The target is a PA2817 family protein from Aliamphritea, or possibly one domain of it: MTPREEIAEAFRALESTLEKGLQATGSEDAIIAMQHRFENIYEAINANEDYVYLAQETIAHFFVMHPNLTHVIPRELLWRLGGSCLHFLTDDEIAEFTRQEEQLH

The starting design is a 91-residue minibinder: SAEREYRRVLRRAKYVRNQIMLKFAFVIIAKPPEEEKKEVLAYAEAMLERLEEYIAELEELIEKHGLNESTSELKIYFNHFKKVYEELKAQ

This is the structural model for those sequences.
Amino acid sequence: MTPREEIAEAFRALESTLEKGLQATGSEDAIIAMQHRFENIYEAINANEDYVYLAQETIAHFFVMHPNLTHVIPRELLWRLGGSCLHFLTDDEIAEFTRQEEQLH
Amino acid sequence: SAEREYRRVLRRAKYVRNQIMLKFAFVIIAKPPEEEKKEVLAYAEAMLERLEEYIAELEELIEKHGLNESTSELKIYFNHFKKVYEELKAQ
């Protein structure tokens, strides 16, 4: 299995788990919105585009809007999306990373 | 152009927003030892200050150039992250 196929499978597993969590709340609108966000992630993966930024943005949304579901994020996915959490980023590093992302579209 | 400059600052702000989220998720999920937790939360605090600065810069660009943009969503993230920071630090 390729790294991108593994990543896509990890996101499908996360989507399934979040869906079950949201069903317990009874919010069908939240489930539909979540499905749309994950579809965008799959499209980026399949197009070999910058899915990491989009995935982080989606998770940040759930972190704010559904904080009780934060614990369902797999450690492996967290690692793939962010790596070490102890790295301090300078303004120069932030500028460099955003420049690289701008070049990718 | 003013719109290009706004987009550049916005990308930096969104990147910092995502990094803050990852740091908090790490503390909540991985439950690191106290020394590592303190380091991660200190980093998150610095990034929160940076996010606040980027939001202010975006607001200055909007006002100065009359841009049809809004920082409301970023402010929602910022205010929530401030709350999470205080909760995690108190544990």

The site is mostly helical. On one side, the target's Ala60, Phe63 and Val64 meet the binder's first and third helices. The first helix also runs past the target's Gln56, Leu78 and Cys85 and reaches Ile94 and Phe97, while the second approaches a target loop spanning His87 to Leu89.

Every structure and binding outcome here is computed, and none is measured. Each design mutates the best binder so far, the incumbent, and is compared with it. Mutations come in pairs, so their individual effects are hard to separate.

## Design 1: positions 22 and 23

Arginine in place of Leu22 and glutamine in place of Lys23 leave the binder's predicted hold on the target much looser. Both sit on the first helix, where Leu22 rests against the target's Gln56, Leu81 and Gly82, and Lys23 against its Cys85. The mutant cannot be placed reliably, so its contacts are unknown. Forcing a charge into leucine's largely nonpolar niche is a plausible cost.

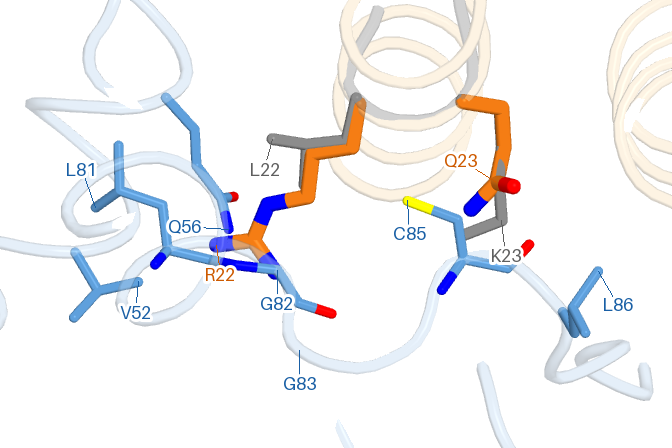
Arg22 and Gln23, laid onto the incumbent's pose near the target's Gln56, Leu81 and Cys85, with old side chains gray, new ones orange and target residues blue. In every panel, a dashed line is a polar contact in that particular model; a bond that most other predictions lack is treated as absent in the text.

## Design 2: positions 19 and 29

My guess from the modelling is that leucine in place of Gln19, with glutamine in place of Ile29, weakens binding. In the incumbent, Gln19 touches the target's Leu89 and Ile29 its Ile73. No dependable complex emerges for the mutant, though a polar amide seems a poorer partner for Ile73 than another isoleucine.

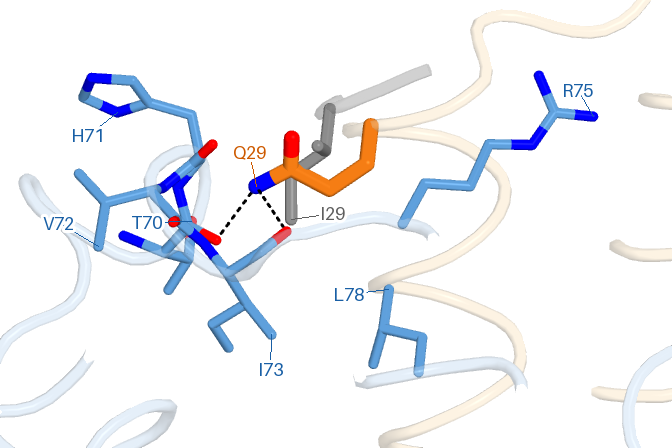
Glutamine in place of Ile29, near the target's Thr70, Ile73 and Leu78.

## Design 3: positions 18 and 30

Here's the takeaway for aspartate in place of Asn18 and histidine in place of Ala30: predicted binding deteriorates sharply. Asn18 hydrogen-bonds to the target's Gln56, while Ala30 only grazes its Arg75. The new binding mode is uncertain. Aspartate loses asparagine's side-chain hydrogen-bond donor and brings negative charge near the target's Glu57, either of which could hurt.

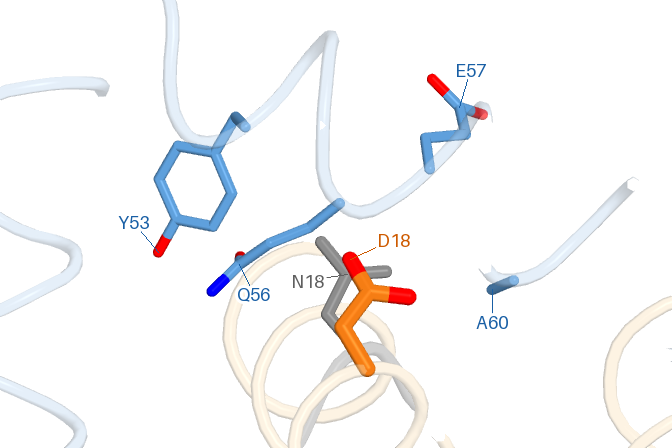
Aspartate in place of Asn18, near the target's Gln56 and Glu57.

## Design 4: positions 29 and 30

With tyrosine in place of Ile29 and tryptophan in place of Ala30, affinity is expected to decrease. Two large rings arrive where smaller side chains faced the target's Ile73 and Arg75. They may crowd this end of the first helix, but the prediction is too unsure of the pose to show it.

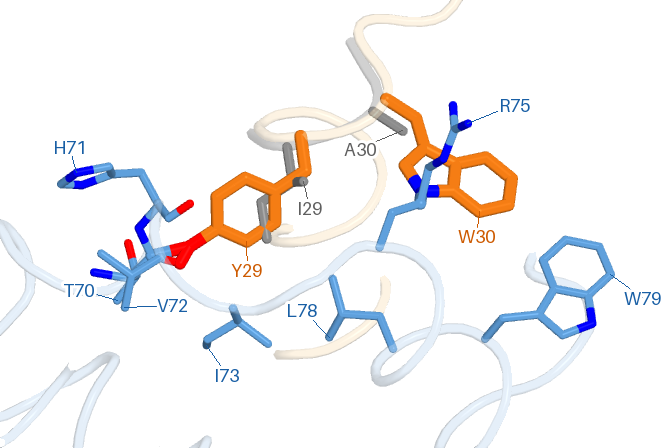
Tyr29 and Trp30 of the binder, near the target's Ile73, Arg75 and Trp79.

## Design 5: positions 42 and 77

Valine in place of Ala42 and leucine in place of Tyr77 render the binder much less potent in the prediction. Ala42, on the second helix, has no lasting contact with the target. Tyr77, on the third, covers the target's Ala60, His61 and Val64. The mutant finds no convincing placement; perhaps leucine cannot span that patch as a broad ring does.

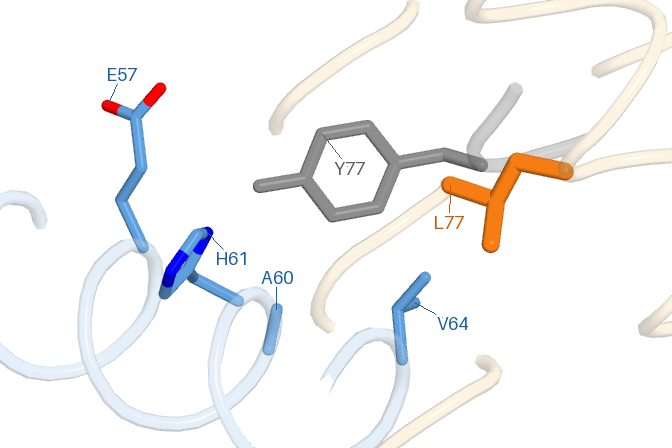
Leucine in place of Tyr77, near the target's Ala60, His61 and Val64.

## Design 6: positions 18 and 29

Glycine in place of Asn18 and valine in place of Ile29 probably impair binding severely, according to the model. Glycine cannot make the side-chain hydrogen bond to the target's Gln56 and tends to destabilize helices, while valine has less reach toward its Ile73. These remain hypotheses, since the complex is poorly defined.

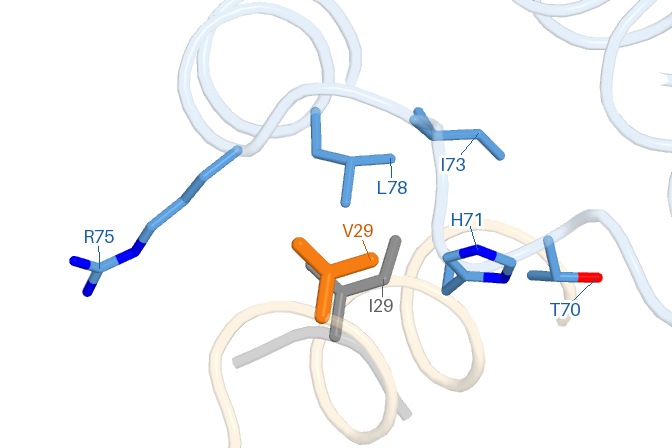
Valine in place of Ile29, near the target's Ile73 and Leu78.

## Design 7: positions 23 and 43

Arginine in place of both Lys23 and Tyr43 leaves the predicted hold tighter. Lys23 simply rested against the target's Cys85; Arg23 keeps that contact and hydrogen-bonds to the backbone of Cys85 and His87. On the second helix, Tyr43 bonded to the target's backbone at His87 and Leu89. Arg43 bonds at Leu86 instead and lies against Leu86 and Phe88.

Arginine's long reach and multiple donors likely suit the exposed carbonyls along this loop. Both mutations carry forward into the new incumbent.

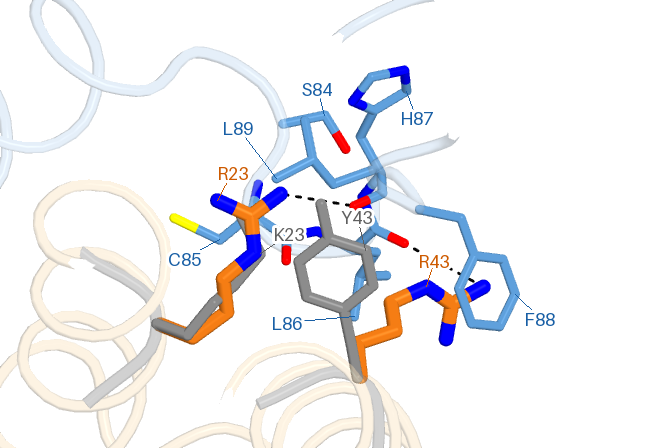
Arginine in place of Lys23 and Tyr43, beside the target's Cys85 through Leu89.

## Design 8: positions 30 and 47

My guess from the computation is that serine in place of Ala30 and leucine in place of Met47 leave binding about unchanged. Ser30 only brushes the target's Arg75 and Leu78, and Leu47 gives up methionine's contact with its Leu89. The binder's Arg23 gains a bond to the backbone of target Leu86, while Arg43 leaves target Phe88. These shifts may be minor or may cancel. The incumbent stays.

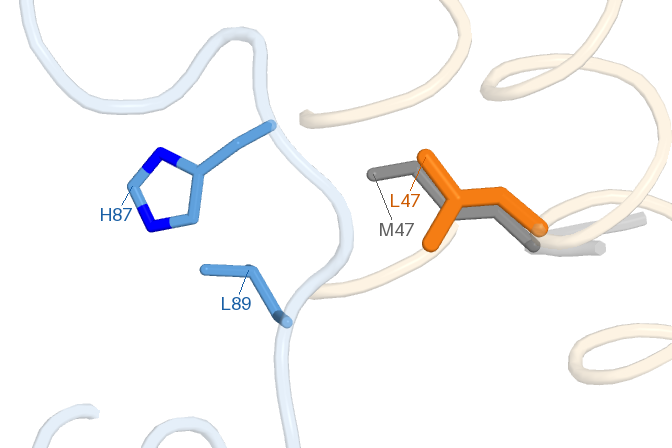
Leucine in place of Met47, near the target's His87 and Leu89.

## Design 9: positions 39 and 80

For arginine in place of Glu39 and leucine in place of His80, the takeaway is that computed binding deteriorates badly. Glu39 hardly reaches the target's Leu86. His80, on the third helix, hydrogen-bonds to the backbone of the target's Phe63 and nestles against Phe63, Val64 and Pro67. Leucine cannot supply that bond, which makes it the likelier culprit, although there is no trustworthy mutant pose to check.

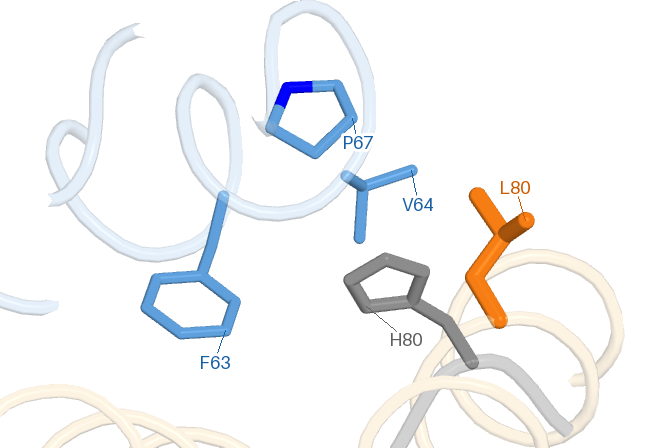
Leucine in place of His80, near the target's Phe63, Val64 and Pro67.

## Design 10: positions 16 and 77

Given alanine in place of Val16 and histidine in place of Tyr77, predicted affinity decreases. Ala16 loses valine's contact with the target's Ile94. His77 still touches the target's Val64 but lets go of Ala60 and His61. Elsewhere, the binder's Ala25 and Met47 part from the target's Leu78 and Leu89. The smaller side chains apparently cover too little surface.

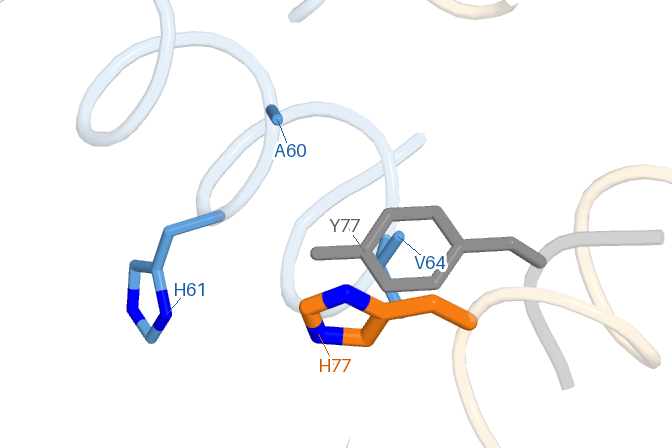
Histidine in place of Tyr77, near the target's Ala60, His61 and Val64.

## Design 11: positions 12 and 26

Isoleucine in place of Arg12 and tryptophan in place of Phe26 render the modelled binder more potent. Position 12 moves from the target's Ile94 and Thr98 to Phe97, a natural partner for a hydrophobic side chain. Phe26 touched the target's Leu78 and Cys85; Trp26 spreads across Arg75, Leu78, Trp79 and Leu86, suggesting that the larger ring fills this hollow better.

The binder's Gln19 gains a hydrogen bond to target Gln56, though it and Tyr15 leave target Leu89. Arg23 shifts a backbone bond from the target's His87 to Leu86 and forms a salt bridge with Glu93. This design becomes the incumbent.

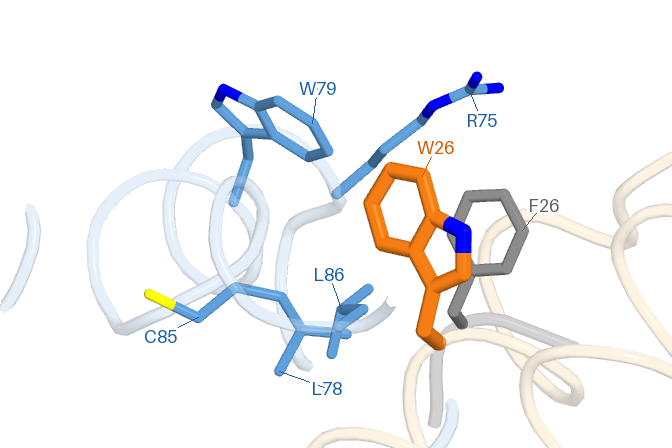
Tryptophan in place of Phe26, among the target's Arg75, Leu78, Trp79 and Leu86.

## Design 12: positions 30 and 46

Leucine in place of Ala30 and asparagine in place of Ala46 are predicted to impair binding. Leu30 adds the target's Leu78 to an existing contact with Arg75, and position 46 trades the target's Thr90 for Phe88. But other contacts rearrange, and the binder loses hydrogen bonds from Gln19 to target Gln56 and from Arg23 to target Leu86. The extra bulk may nudge the helices out of place.

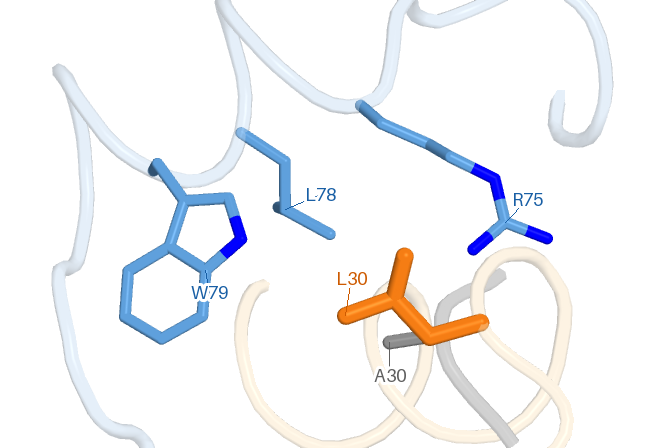
Leucine in place of Ala30, near the target's Arg75, Leu78 and Trp79.

## Design 13: positions 26 and 43

Phenylalanine in place of Trp26 and tyrosine in place of Arg43, both starting residues, leave the computed hold far looser. Phe26 retains only Leu86 of tryptophan's target partners. Tyr43 leans on the target's Phe88, without position 43's hydrogen bonds to His87 and Thr90. The binder's Ile12 also slips off target Phe97. Trp26, Arg43 or both evidently matter, but this pair cannot say which.

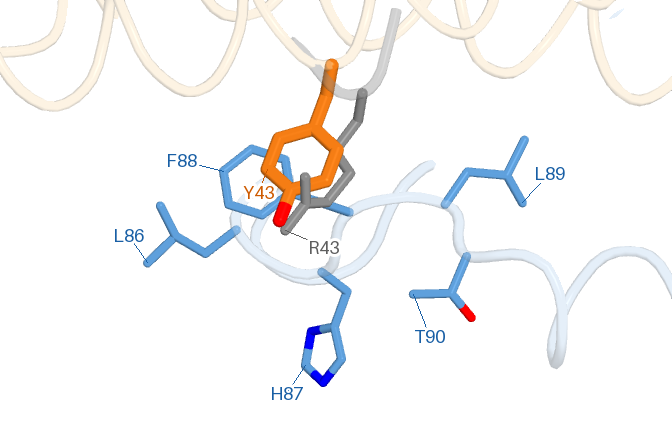
Tyrosine in place of Arg43, beside the target's His87, Phe88 and Thr90.

## Design 14: positions 11 and 14

My guess, going by the prediction, is that glutamate in place of both Arg11 and Lys14 weakens binding. Arg11's salt bridge with the target's Glu101 disappears. Lys14 only skimmed the target's Tyr53 and Glu57, but Glu14 puts a like charge close to Glu57. The binder's Ile12 and Tyr15 also lose target Phe97, as though repulsion were lifting this end of the helix.

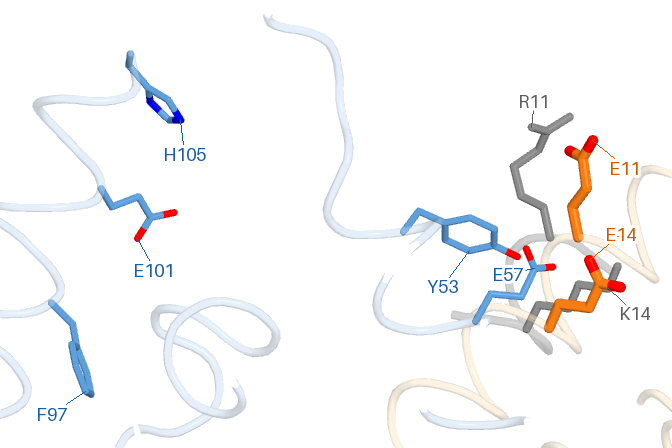
Glutamate in place of Arg11 and Lys14, near the target's Glu57, Phe97 and Glu101.

## Design 15: positions 12 and 23

Here's the takeaway for phenylalanine in place of Ile12 and tyrosine in place of Arg23: modelled binding deteriorates. Phe12 loses the target's Phe97 and just grazes Thr98. Tyr23 stays against the target's Leu86 but forfeits the backbone bonds to Cys85 and Leu86 and the salt bridge with Glu93. The rings seem to offer little in exchange for what they displace.

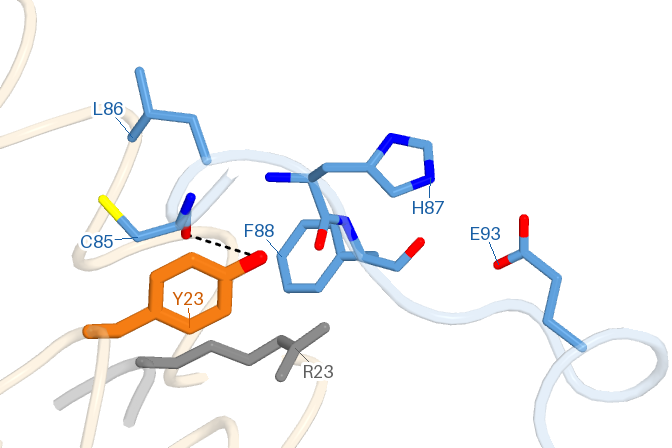
Tyrosine in place of Arg23, near the target's Cys85, Leu86 and Glu93.

## Design 16: positions 26 and 29

With alanine in place of Trp26 and glutamine in place of Ile29, affinity is expected to fall steeply. Ala26 touches only the target's Cys85, abandoning the surface that tryptophan covered. Gln29 keeps the target's Ile73, Arg75 and Leu78 but loses Thr70, and the binder's Arg23 loses its bond to target Cys85. The emptied hollow is the most obvious suspect, though the polar glutamine may contribute.

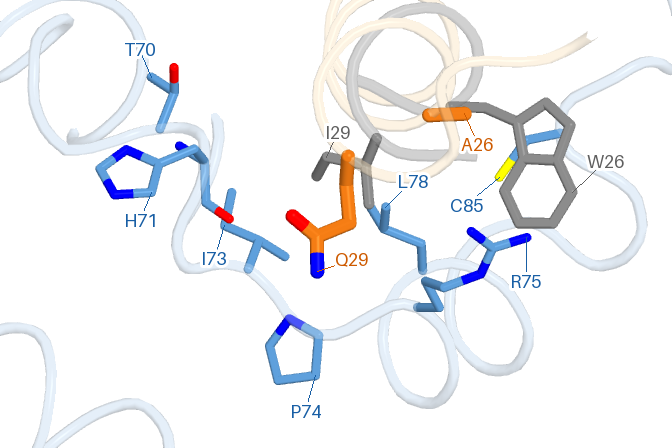
Ala26 and Gln29 of the binder, near the target's Ile73, Arg75, Leu78 and Cys85.

## Design 17: positions 18 and 23

Tyrosine in place of Asn18 and leucine in place of Arg23 render the binder far less potent, as modelled. No credible pose results. Tyrosine may be too bulky where asparagine sits against the target's Gln56, and leucine can neither bond to the backbone at its Cys85 and Leu86 nor pair with its Glu93.

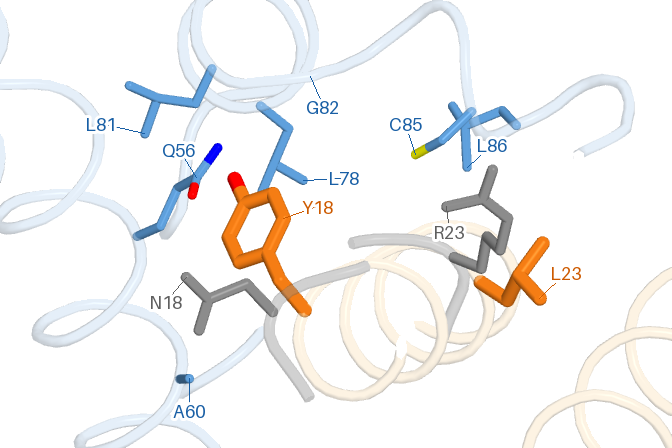
Tyr18 and Leu23 of the binder, near the target's Gln56, Cys85 and Leu86.

## Design 18: positions 24 and 25

Leucine in place of Phe24 and valine in place of Ala25 probably improve binding, the model suggests. Leu24 keeps the contact with the target's Phe63. Val25 retains the target's Phe63 and Leu78 and adds Thr70, which the binder's Ile28 now reaches too. Snugger hydrophobic packing seems to outweigh the loss of Gln19's bond to target Gln56 and Arg23's salt bridge with target Glu93. Both mutations join the incumbent.

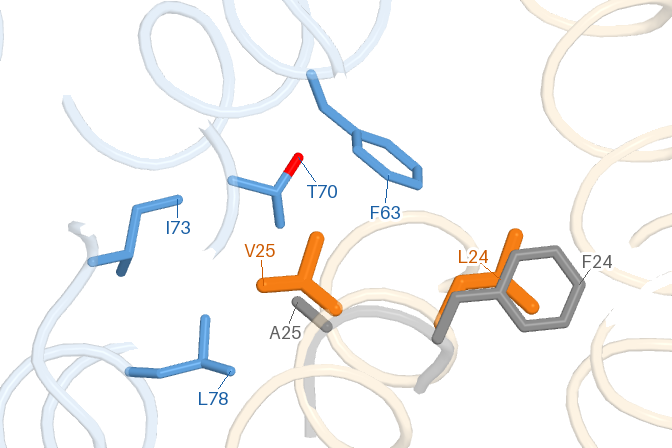
Leu24 and Val25 of the binder, near the target's Phe63, Thr70 and Leu78.

## Design 19: positions 15 and 29

Glutamate in place of Tyr15 and arginine in place of Ile29 leave the predicted hold much looser. Tyr15 lies against the target's Phe97, and Ile29 among its Thr70, Ile73, Arg75 and Leu78. The mutant's placement is unresolved, but both mutations put charge at largely nonpolar contacts, and Arg29 could also repel the target's Arg75.

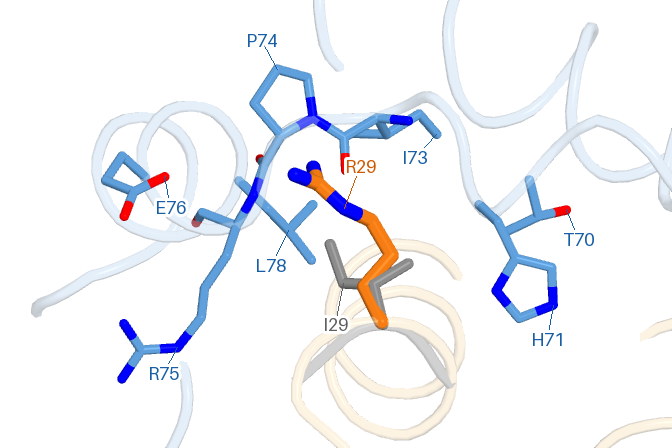
Arginine in place of Ile29, laid onto the incumbent's pose near the target's Ile73, Arg75 and Leu78.

## What this target wants

The best binder is design 18, which carries Ile12, Arg23, Leu24, Val25, Trp26 and Arg43. It is predicted to bind far better than the start, with a confidently modelled interface: SAEREYRRVLRIAKYVRNQIMLRLVWVIIAKPPEEEKKEVLARAEAMLERLEEYIAELEELIEKHGLNESTSELKIYFNHFKKVYEELKAQ

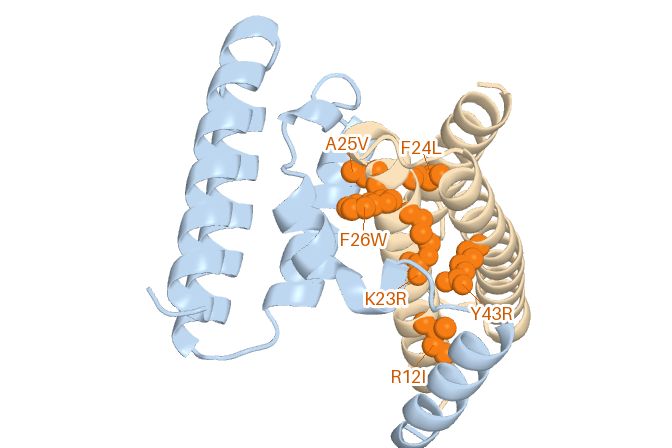
The final complex, with the target pale blue, the binder pale orange and side chains that differ from the start as orange spheres.

The predictions favor a hydrophobic face on the binder's first helix. Met21, Leu24, Val25 and Ile28 gather around the target's Phe63, and Leu22 sits by its Gly82. Trp26 supplies a large ring against the target's Leu78 and Trp79, with Ile29 beside Ile73. Farther along, Ile12 and Tyr15 meet the target's Phe97. On the third helix, the models favor keeping Tyr77's broad ring and His80's bond to the target backbone.

Polar positions appear to need specific partners: arginines at binder positions 23 and 43 for the backbone from target Cys85 to His87, a compact amide at 18 for target Gln56, and positive charge at 11 and 17 for target Glu101 and Glu57.

Although every lesson comes from paired mutations, the predictions argue against charge at binder positions 15, 22 and 29, acidic residues at 11, 14 and 18, smaller side chains at 26 and 77, and bulky ones at 30.